# Tuning a minibinder against a Pedobacter SRPBCC protein

The target was an SRPBCC domain-containing protein from Pedobacter sp. MC2016-24: MDYDLSLSATAAHQFVVSGEQVFSGFLDVEIMYAAFFGKNSELELISCQSDPVLGGRFAYAATLNGINRTHVGEYLELRNPNKLVFTWQVNLVELPVSKICIDIEDKPEGAHLLLTHQLPLNWSSSLTQAEAAWAQFLVDFDQALILKKCSI

The starting design was an 89-residue minibinder: HFRRLSSEEERRARARRLQRRLEELLRAFRRFRRRVASSGASSSSEAAAEELMGQFYFILFFMGRMSDDELEERLREFRAWLDAYLRDD

Folding the sequences together gives this model.
């Protein structure tokens, strides 16, 4: 599957937590659920699973008023804490499978992250909106990391 | 005696409306895909079809990140584009 980088959505974020904490957060189904599915009050998560190994799969089984809107993926690369690559497919219709690349650089005071979302079709008219959605996701993801660390 | 719907009842009613719009859209999208597959489409028609697929992908992928109002607006806008495409081809 060939991905054209000029057709990629990118977003960057500076975290105050370590690169390892950021990396682990993407593998944590509770954090990912809170950050990715939390804005639409009608979308309900039924279950979530993750097997975070090379070739392992994850699934977020969700519904909109009883209709299955499950998201699934496969881990393609896990190099803790610097690199995470996985596929992501929305199980509503036969749409192309996307690839998401997470690059993390440890810093003395936290971590820098670059997220790249690639689709094997021209979605250039949606890239600005996708980048904005990812930027806000990273803010919410950061908040979820902090809340889980402080929560008992 | 007027009684406003509870917030839960209002939420369920909105969810059913969104579900219906999404189901109608999926049916129209399947007609679109069959038409593209069967027509031997021109290069300009193929470019328009790919653009529509990308827009639909964005909506479905990010729907959990959208407010209900935003999702309704995007589904409406996409349906108008899809209907226009199906009329012209």
């Amino acid at each position: 599957m060939d991905y054209d980088l000029s057709l990629s959505a990118t977003a960057a974020h500076q975290f105050v937590v370590s690169g390892e904490q950021v990396f682990s957060g993407f593998l944590d189904v509770e954090i990912m659920y809170a950050a990715f599915f939390g804005k639409n009050s009608e979308l309900e998560l039924i279950s979530c699973q993750s097997d975070p190994v090379l070739g392992g799969r994850f699934a977020y089984a969700a519904t909109l008023n009883g209709i299955n809107r499950t998201h699934v993926g496969e881990y393609l690369e896990l190099r803790n804490p610097n690199k995470l690559v996985f596929t992501w497919q929305v199980n509503l219709v036969e749409l192309p499978v996307s690839k998401i690349c997470i690059d993390i650089e440890d810093k003395p005071e936290g971590a820098h992250l670059l997220l790249t979302h690639q689709l094997p079709l021209n979605w250039s008219s949606s890239l600005t909106q996708a980048e904005a959605a990812w930027a806000q996701f990273l803010v919410d993801f950061d908040q979820a990391l902090i809340l889980k660390k402080c929560s008992i | 005696h007027f009684r406003r719907l509870s917030s839960e009842e209002e939420r369920r009613a909105r969810a059913r409306r969104l579900q219906r719009r999404l189901e109608e859209l999926l049916r129209a999208f399947r007609r679109f895909r069959r038409r593209v597959a069967s027509s031997g489409a021109s290069s300009s028609s193929e470019a328009a079809a790919e653009e529509l697929m990308g827009q639909f992908y964005f909506i479905l992928f990010f729907m959990g990140r959208m407010s209900d109002d935003e999702l309704e607006e995007r589904l409406r806008e996409f349906r108008a584009w899809l209907d226009a495409y199906l009329r012209d081809d």

The site on the target included a helical wall carrying Phe36, Ala133 and Trp134, strands carrying Arg69, Trp88 and His117, and loops around Glu42, Leu95 and Trp123. The binder laid its helix 2 across this surface, with helix 1 alongside. All structures and binding effects described here were computed, and none was measured.

Each step made several mutations in the current lead, meaning the best binder up to that point.

## Helix 2 and the target's helical wall

Step 1 changed Gly54 to Ser and Arg74 to His, and the modeled complex suggested about the same binding as the starting design. Ser54 packed against target Trp123 and hydrogen-bonded to target Ser126, both of which glycine had only grazed, while His74 gave up arginine's hydrogen bond to target Gln129. Gain and loss may have canceled. The starting design remained the current lead.

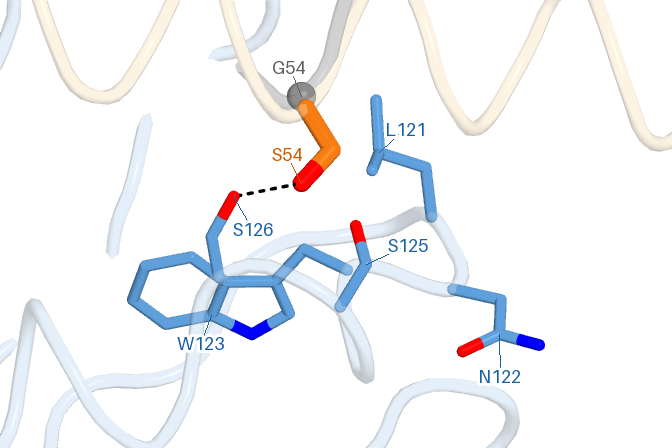
Gly54 to Ser near target Leu121, Trp123 and Ser126, with the old side chain gray, the new one orange and target residues blue. These views use one predicted model apiece and draw its polar contacts as dashes; a bond that most other predictions lack is treated as absent in the text.

In step 2, Arg16 to Gln, Gln55 to Val and Phe62 to Leu seemed to leave predicted affinity far lower. Phe62 had rested against target Phe36, Ala130, Ala133 and Trp134, whereas leucine only brushed target Ala133. Binder positions 16 and 55 made little or no contact either way, so the likeliest cause was losing a broad ring that suited this aromatic wall.

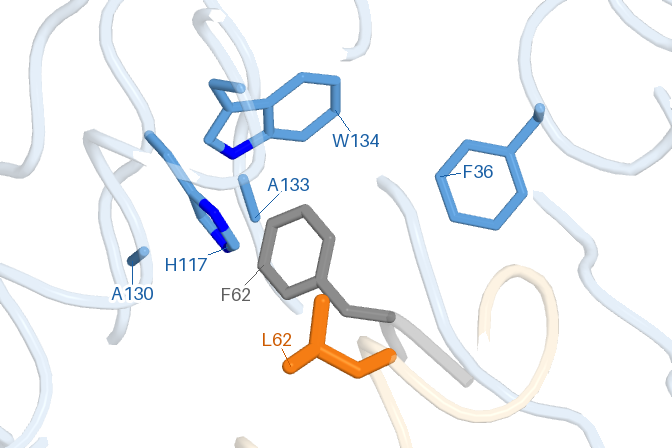
Phe62 to Leu beside target Phe36, Ala130, Ala133 and Trp134.

Step 3 mutated Phe62 to Arg and Gly64 to Ala; predicted binding was greatly diminished. Of the ring's partners, Arg62 kept only target Ala133. Ala64 added packing against target Phe36 and Phe37, but binder Tyr57 lost its hold on target His117. A charged group probably fitted the greasy patch too poorly for an extra methyl to compensate.

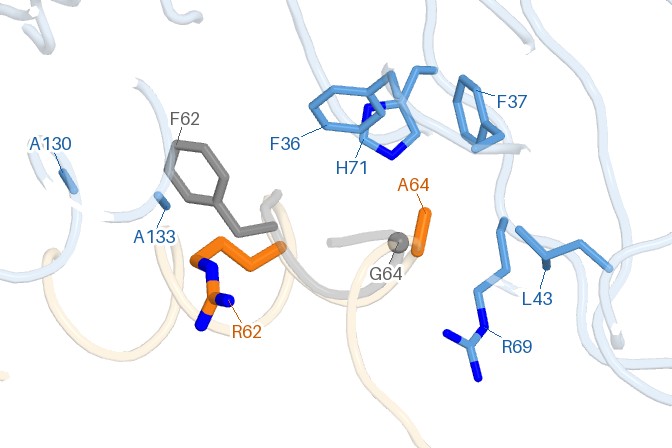
Gly64 to Ala and Phe62 to Arg, with target Phe36, Phe37 and Ala133.

Modeling of step 4 suggested that, upon changing Leu22 to Tyr and Phe62 to Gly, the binder lost a great deal of affinity. On helix 1, position 22 switched from target Arg69 to target Ile67. Gly62 made no lasting contact, and binder Arg65 slipped off target Phe137. Glycine presumably left the patch bare, and may also have destabilized helix 2.

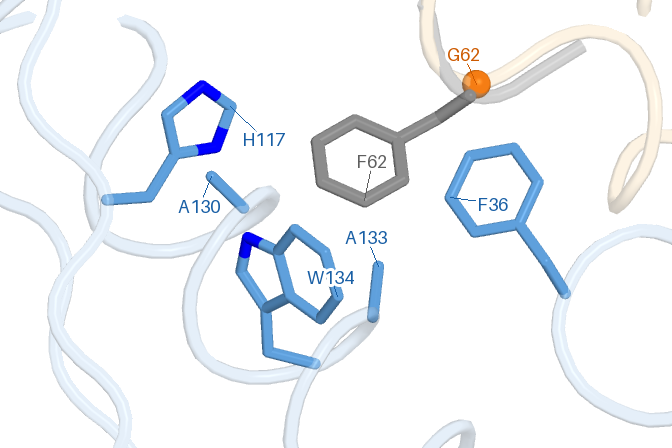
Phe62 to Gly, facing target Phe36, Ala133 and Trp134.

## The middle of helix 2 and the surrounding loops

Step 5 combined Leu60 to Val, Phe61 to Leu and Met66 to Gln, and the modeled complex suggested looser binding than the current lead. Val60 kept target Leu95 and added target Val90 and Leu92, while the backbone of Gln66, in a binder loop, bonded to target Asn40. Leu61 held target Phe36 and Trp88 but no longer reached target Val90, His117 or Trp134. Binder Glu50 and Met53 also left target Leu121, and these losses apparently outweighed the gains.

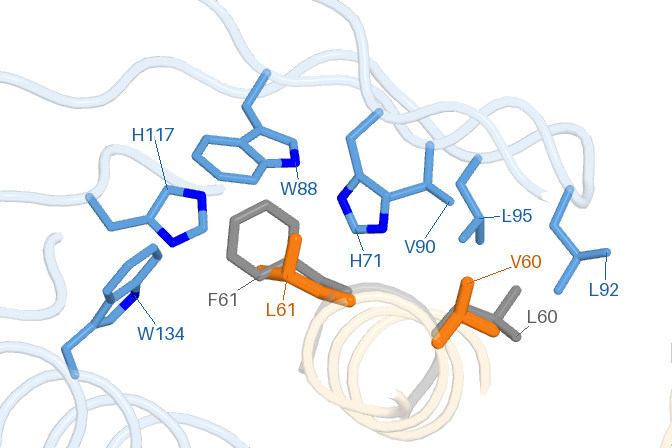
Phe61 to Leu and Leu60 to Val among target Trp88, Val90, Leu95 and Trp134.

In step 6, Arg11 to Lys, Phe29 to Tyr and Phe62 to His appeared to leave computed affinity much lower. His62 still met target Ala133 and Trp134 but missed target Phe36 and Ala130, suggesting that a smaller, polar ring was a poor substitute. Helix 1 may have shared the blame, since Lys11 lacked the salt bridge to target Glu42 and Tyr29 hardly reached target Leu95.

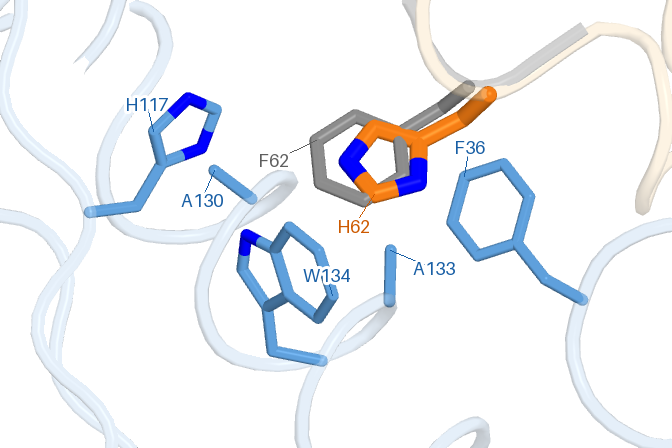
Phe62 to His next to target Phe36, Ala130, Ala133 and Trp134.

Step 7 mutated Arg11 to His, Glu50 to Pro and Leu60 to Lys; modeled binding was diminished. His11 lost the salt bridge to target Glu42. Pro50 traded contacts with target Leu121 and Asn122 for a backbone hydrogen bond to target Ser125. Leu60 had leaned on target Leu95, but lysine only skimmed that hydrophobic area, which offered little to a charge. Any of the three could have contributed.

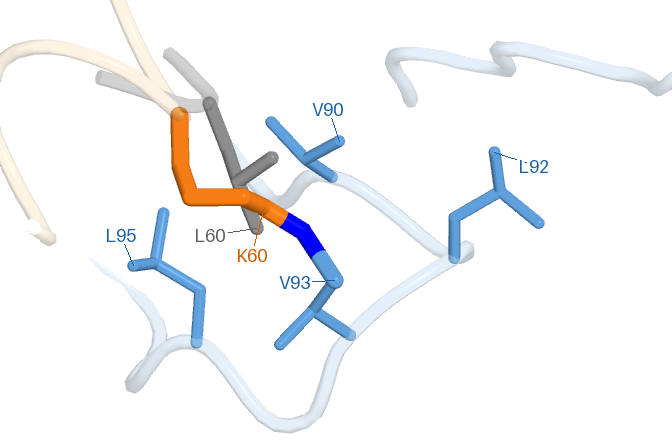
Leu60 to Lys near target Val90, Leu92 and Leu95.

For step 8, modeling suggested that Gly54 to Met, Phe62 to Ser and Arg65 to Met cost the binder affinity. Ser62 had no stable partner. Met65 stayed against target Phe36 and Phe137 but could not replace arginine's salt bridge to target Asp140. Met54 reached target Leu119, Asn122 and Trp123, which may have cushioned the loss of the phenyl ring.

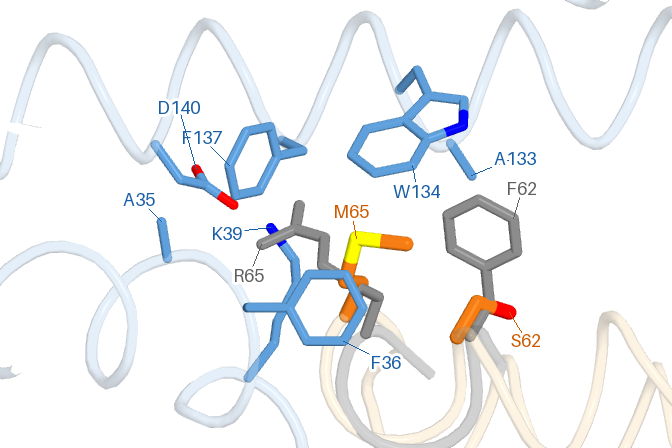
Arg65 to Met and Phe62 to Ser, with target Phe36, Trp134, Phe137 and Asp140.

Step 9 changed Arg16 to Gln and Tyr57 to Lys, and the modeled complex pointed to weaker binding. Gln16 picked up target Asn65. Lys57 kept target Leu95 and Trp123, but lost tyrosine's packing with target Leu119 and its hydrogen bonds to target Ser98 and His117. Partly burying a charge there was plausibly costly. The starting design was still the current lead.

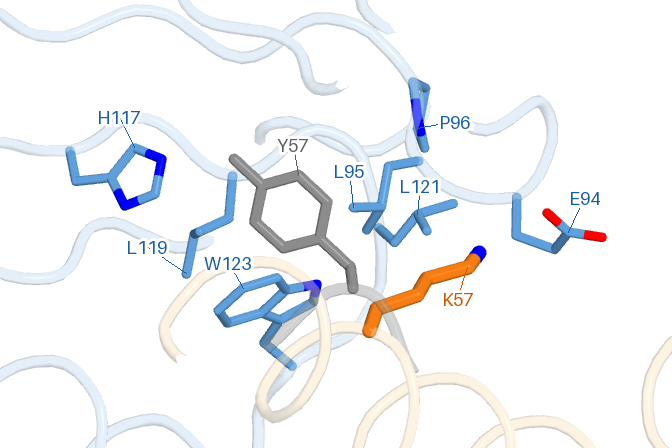
Tyr57 to Lys among target Leu95, His117, Leu119 and Trp123.

## The strand face around target Arg69

In step 10, Leu60 to Tyr and Gly64 to Glu seemed to leave predicted affinity higher. Where glycine had made only glancing contact, Glu64 formed a salt bridge with target Arg69, hydrogen-bonded to target His71 and packed against target Phe37, Leu43 and Leu64. Its backbone also bonded to target Asn40. Tyr60 extended beyond target Leu95 to target Arg69, Val90 and Leu92.

Filling unused space with a complementary charge was a plausible explanation, though this step could not separate the two mutations. Both were carried forward in the current lead.

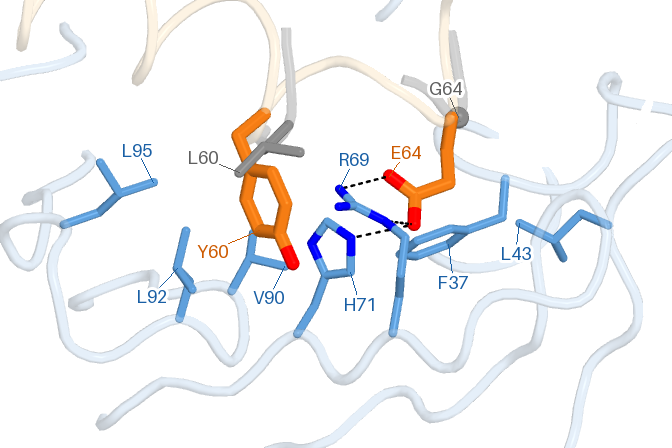
Gly64 to Glu and Leu60 to Tyr, with target Phe37, Arg69, His71 and Leu92.

Step 11 mutated Leu22 to Tyr, Tyr57 to Gln and Phe61 to Thr; predicted binding was enhanced. Tyr22 kept target Ile67 and added target Arg69, whose charged group can pair well with an aromatic ring. Gln57 exchanged hydrogen bonds to target Ser98 and His117 for one to the backbone of target Pro96, while staying against target Leu95 and Leu119. Unlike the earlier lysine, it brought no charge.

Thr61 largely gave up the packing with target Phe36, Trp88, His117 and Trp134, so the contacts did not fully explain the gain. All three mutations joined the current lead.

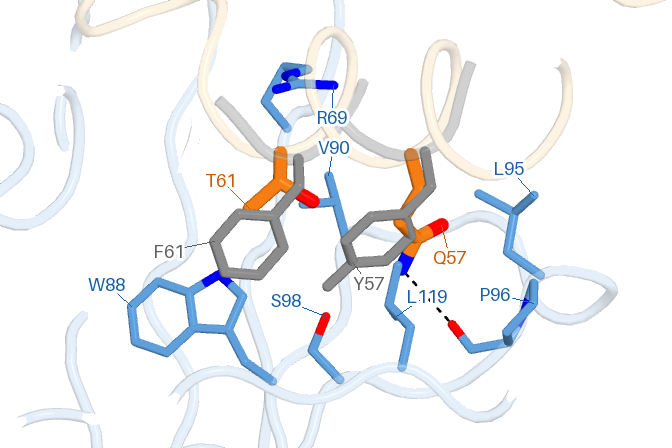
Tyr57 to Gln and Phe61 to Thr near target Trp88, Leu95, Pro96 and Leu119.

## The end of helix 2 and target Asp140

Modeling of step 12 suggested that, with Arg11 to Gln, Glu51 to Met and Arg65 to Tyr, the binder lost affinity. Tyr65 kept target Phe36 and Phe137 but offered target Asp140 a hydrogen bond in place of a salt bridge. Met51 could not make glutamate's hydrogen bonds to target Ser124 and Ser125, and Gln11 drew back from target Ser41. Poorer polar pairing at both ends of the helix 2 interface was a reasonable explanation.

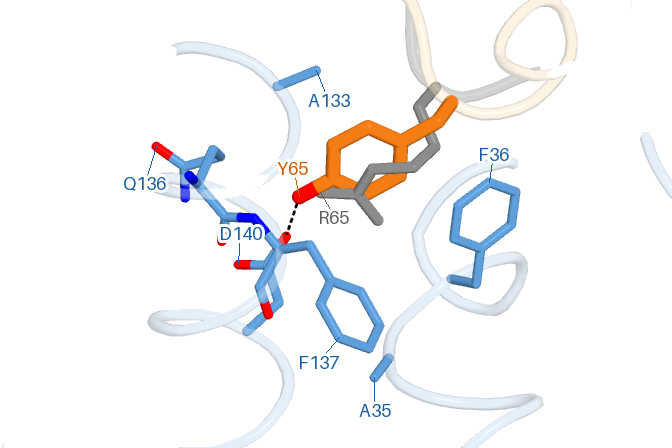
Arg65 to Tyr beside target Phe36, Gln136, Phe137 and Asp140.

Step 13 changed Phe56 to Ser and Arg65 to Trp, and the modeled complex suggested far looser binding. Ser56 abandoned target Leu92 and Leu95. Trp65 lay against target Phe36, Ala133, Trp134 and Phe137, yet lost the salt bridge to target Asp140. Binder Arg14 also lost its bridge to target Glu42. Extra aromatic surface apparently could not repay the missing charge pairs and loop packing.

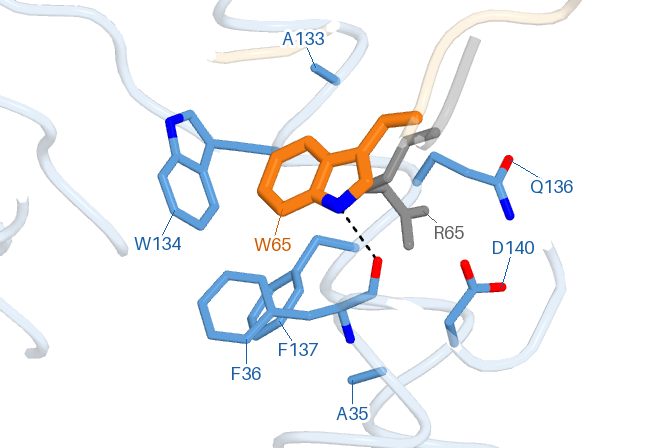
Arg65 to Trp with target Phe36, Trp134, Phe137 and Asp140.

## The flanks of helix 2 and the helix 1 edge

In step 14, Arg3 to Glu, Tyr60 to Leu and Asp68 to Ala appeared to leave predicted affinity about where it was. Binder positions 3 and 68 had little or no contact. Leu60 kept the backbone hydrogen bond to target Arg69 and packed with target Val93 and Leu95. Tolerance of this reversal hinted that Glu64 had mattered more in step 10. The current lead kept Tyr60.

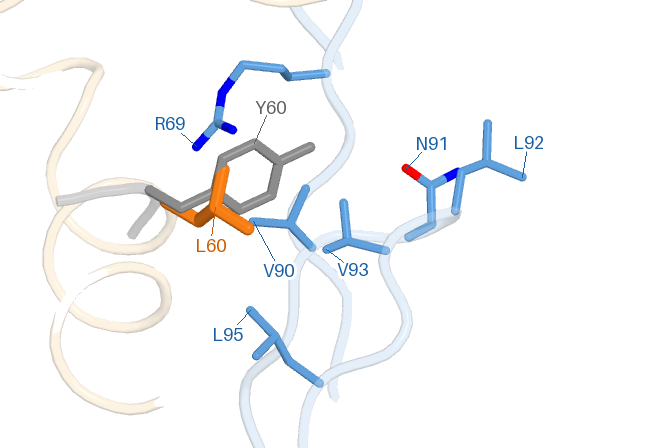
Tyr60 to Leu near target Arg69, Val93 and Leu95.

Step 15 mutated Arg11 to Asn, Arg16 to Glu and Gln19 to Val; computed binding was essentially preserved. Val19 retained target Ile67 but lost the hydrogen bond to target Asn65. Asn11 only grazed target Ser41, and Glu16 lost arginine's faint touch on target Asn65. This stretch of helix 1 seemed to contribute little, and the mutations were not kept.

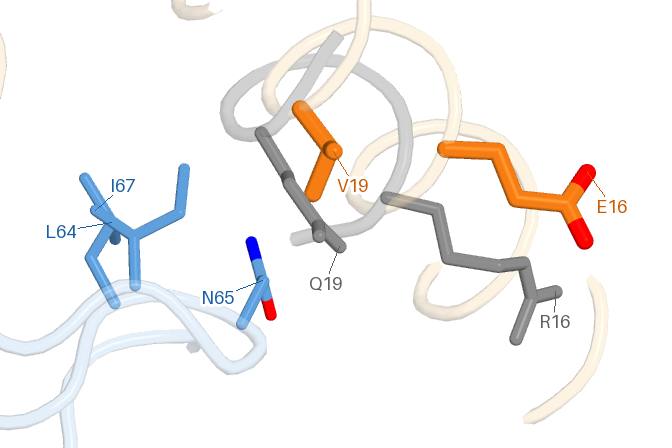
Gln19 to Val and Arg16 to Glu beside target Leu64, Asn65 and Ile67.

For step 16, modeling suggested that Phe29 to Asn, Phe58 to Leu and Tyr60 to Asp reduced affinity. Asn29 largely withdrew from target Leu92 and Leu95, and Leu58 fell short of target Ala133. Asp60 gained a salt bridge to target Arg69 but lost target Leu92. The new charge pair probably could not offset the removal of three aromatic rings.

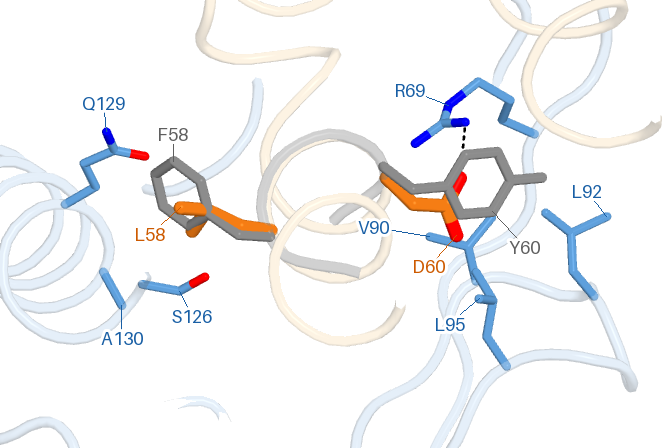
Tyr60 to Asp and Phe58 to Leu, with target Arg69, Leu95, Gln129 and Ala130.

Step 17 combined Gln55 to Leu, Phe58 to Val and Phe62 to Tyr, and the modeled complex indicated weaker binding. Leu55 made a backbone hydrogen bond to target Ser126, while Val58 traded target Ala130 and Ala133 for target Trp123. Tyr62 reached target Trp88 and hydrogen-bonded to target Trp134, but left target Phe36. The hydroxyl may have displaced the ring, although valine's small size and low helix propensity could also have been responsible.

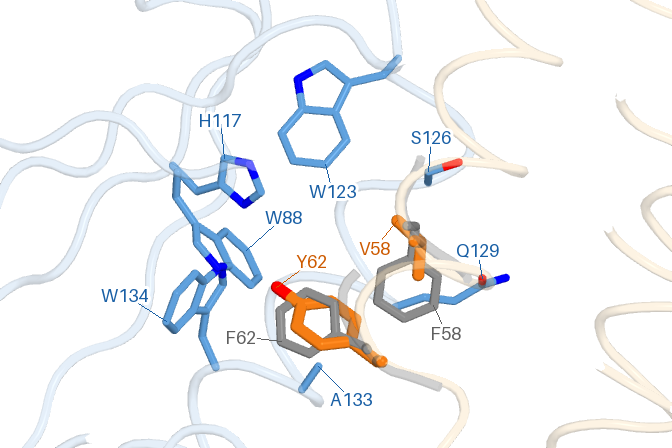
Phe62 to Tyr and Phe58 to Val among target Trp88, Trp123, Ala133 and Trp134.

In step 18, Arg11 to Lys, Ala15 to Leu and Glu77 to Val seemed to leave modeled affinity roughly unchanged. Position 11 shifted from target Ser41 to target Glu42, which Leu15 touched just as alanine had. On helix 3, Val77 lost only a marginal contact with target Gln129. These looked like minor rearrangements at the rim, and the current lead stood.

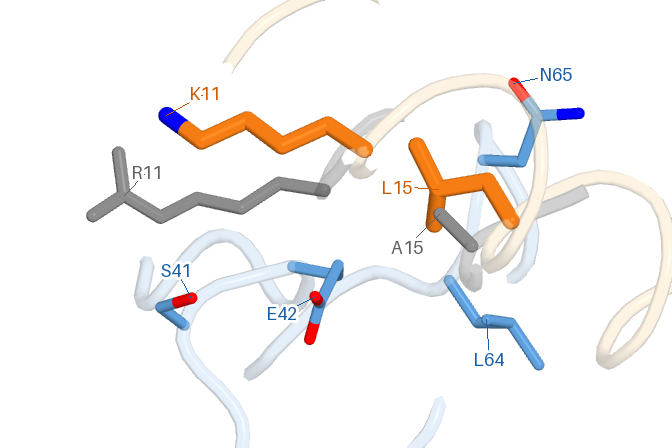
Ala15 to Leu and Arg11 to Lys near target Ser41 and Glu42.

## What this target wants from a binder

The best design overall came from step 11 and carried Tyr22, Gln57, Tyr60, Thr61 and Glu64: HFRRLSSEEERRARARRLQRRYEELLRAFRRFRRRVASSGASSSSEAAAEELMGQFQFIYTFMERMSDDELEERLREFRAWLDAYLRDD

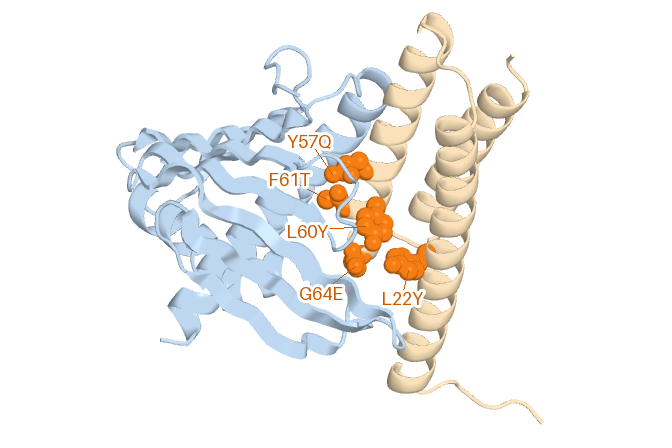
The whole final complex, with the target pale blue, the binder pale orange and side chains that differ from the start as orange spheres.

The predictions favored an interface carried by binder helix 2, although every mutation came with others, so individual roles were inferred. The most consistent preference was for Phe62 against target Phe36, Ala133 and Trp134. Every design with Leu, Arg, Gly, His, Ser or Tyr there fared worse. Nearby, the models favored two charge pairs, binder Glu64 with target Arg69 and binder Arg65 with target Asp140.

They also favored hydrophobic cover for target Leu92 and Leu95 from binder Phe29, Phe56 and either Tyr or Leu at 60. Binder Phe58 against the helical wall and the hydrogen bonds of Glu50 and Glu51 appeared worth keeping. Neutral, polar Gln57 and small Thr61 did well in combination with Tyr22, while binder positions 11, 15, 16 and 19 looked tolerant.

The predictions argued against replacing Phe62, removing the charge of Arg65, shrinking the binder's rings at 29, 56 and 58, or placing lysine at 57 or either charge at 60.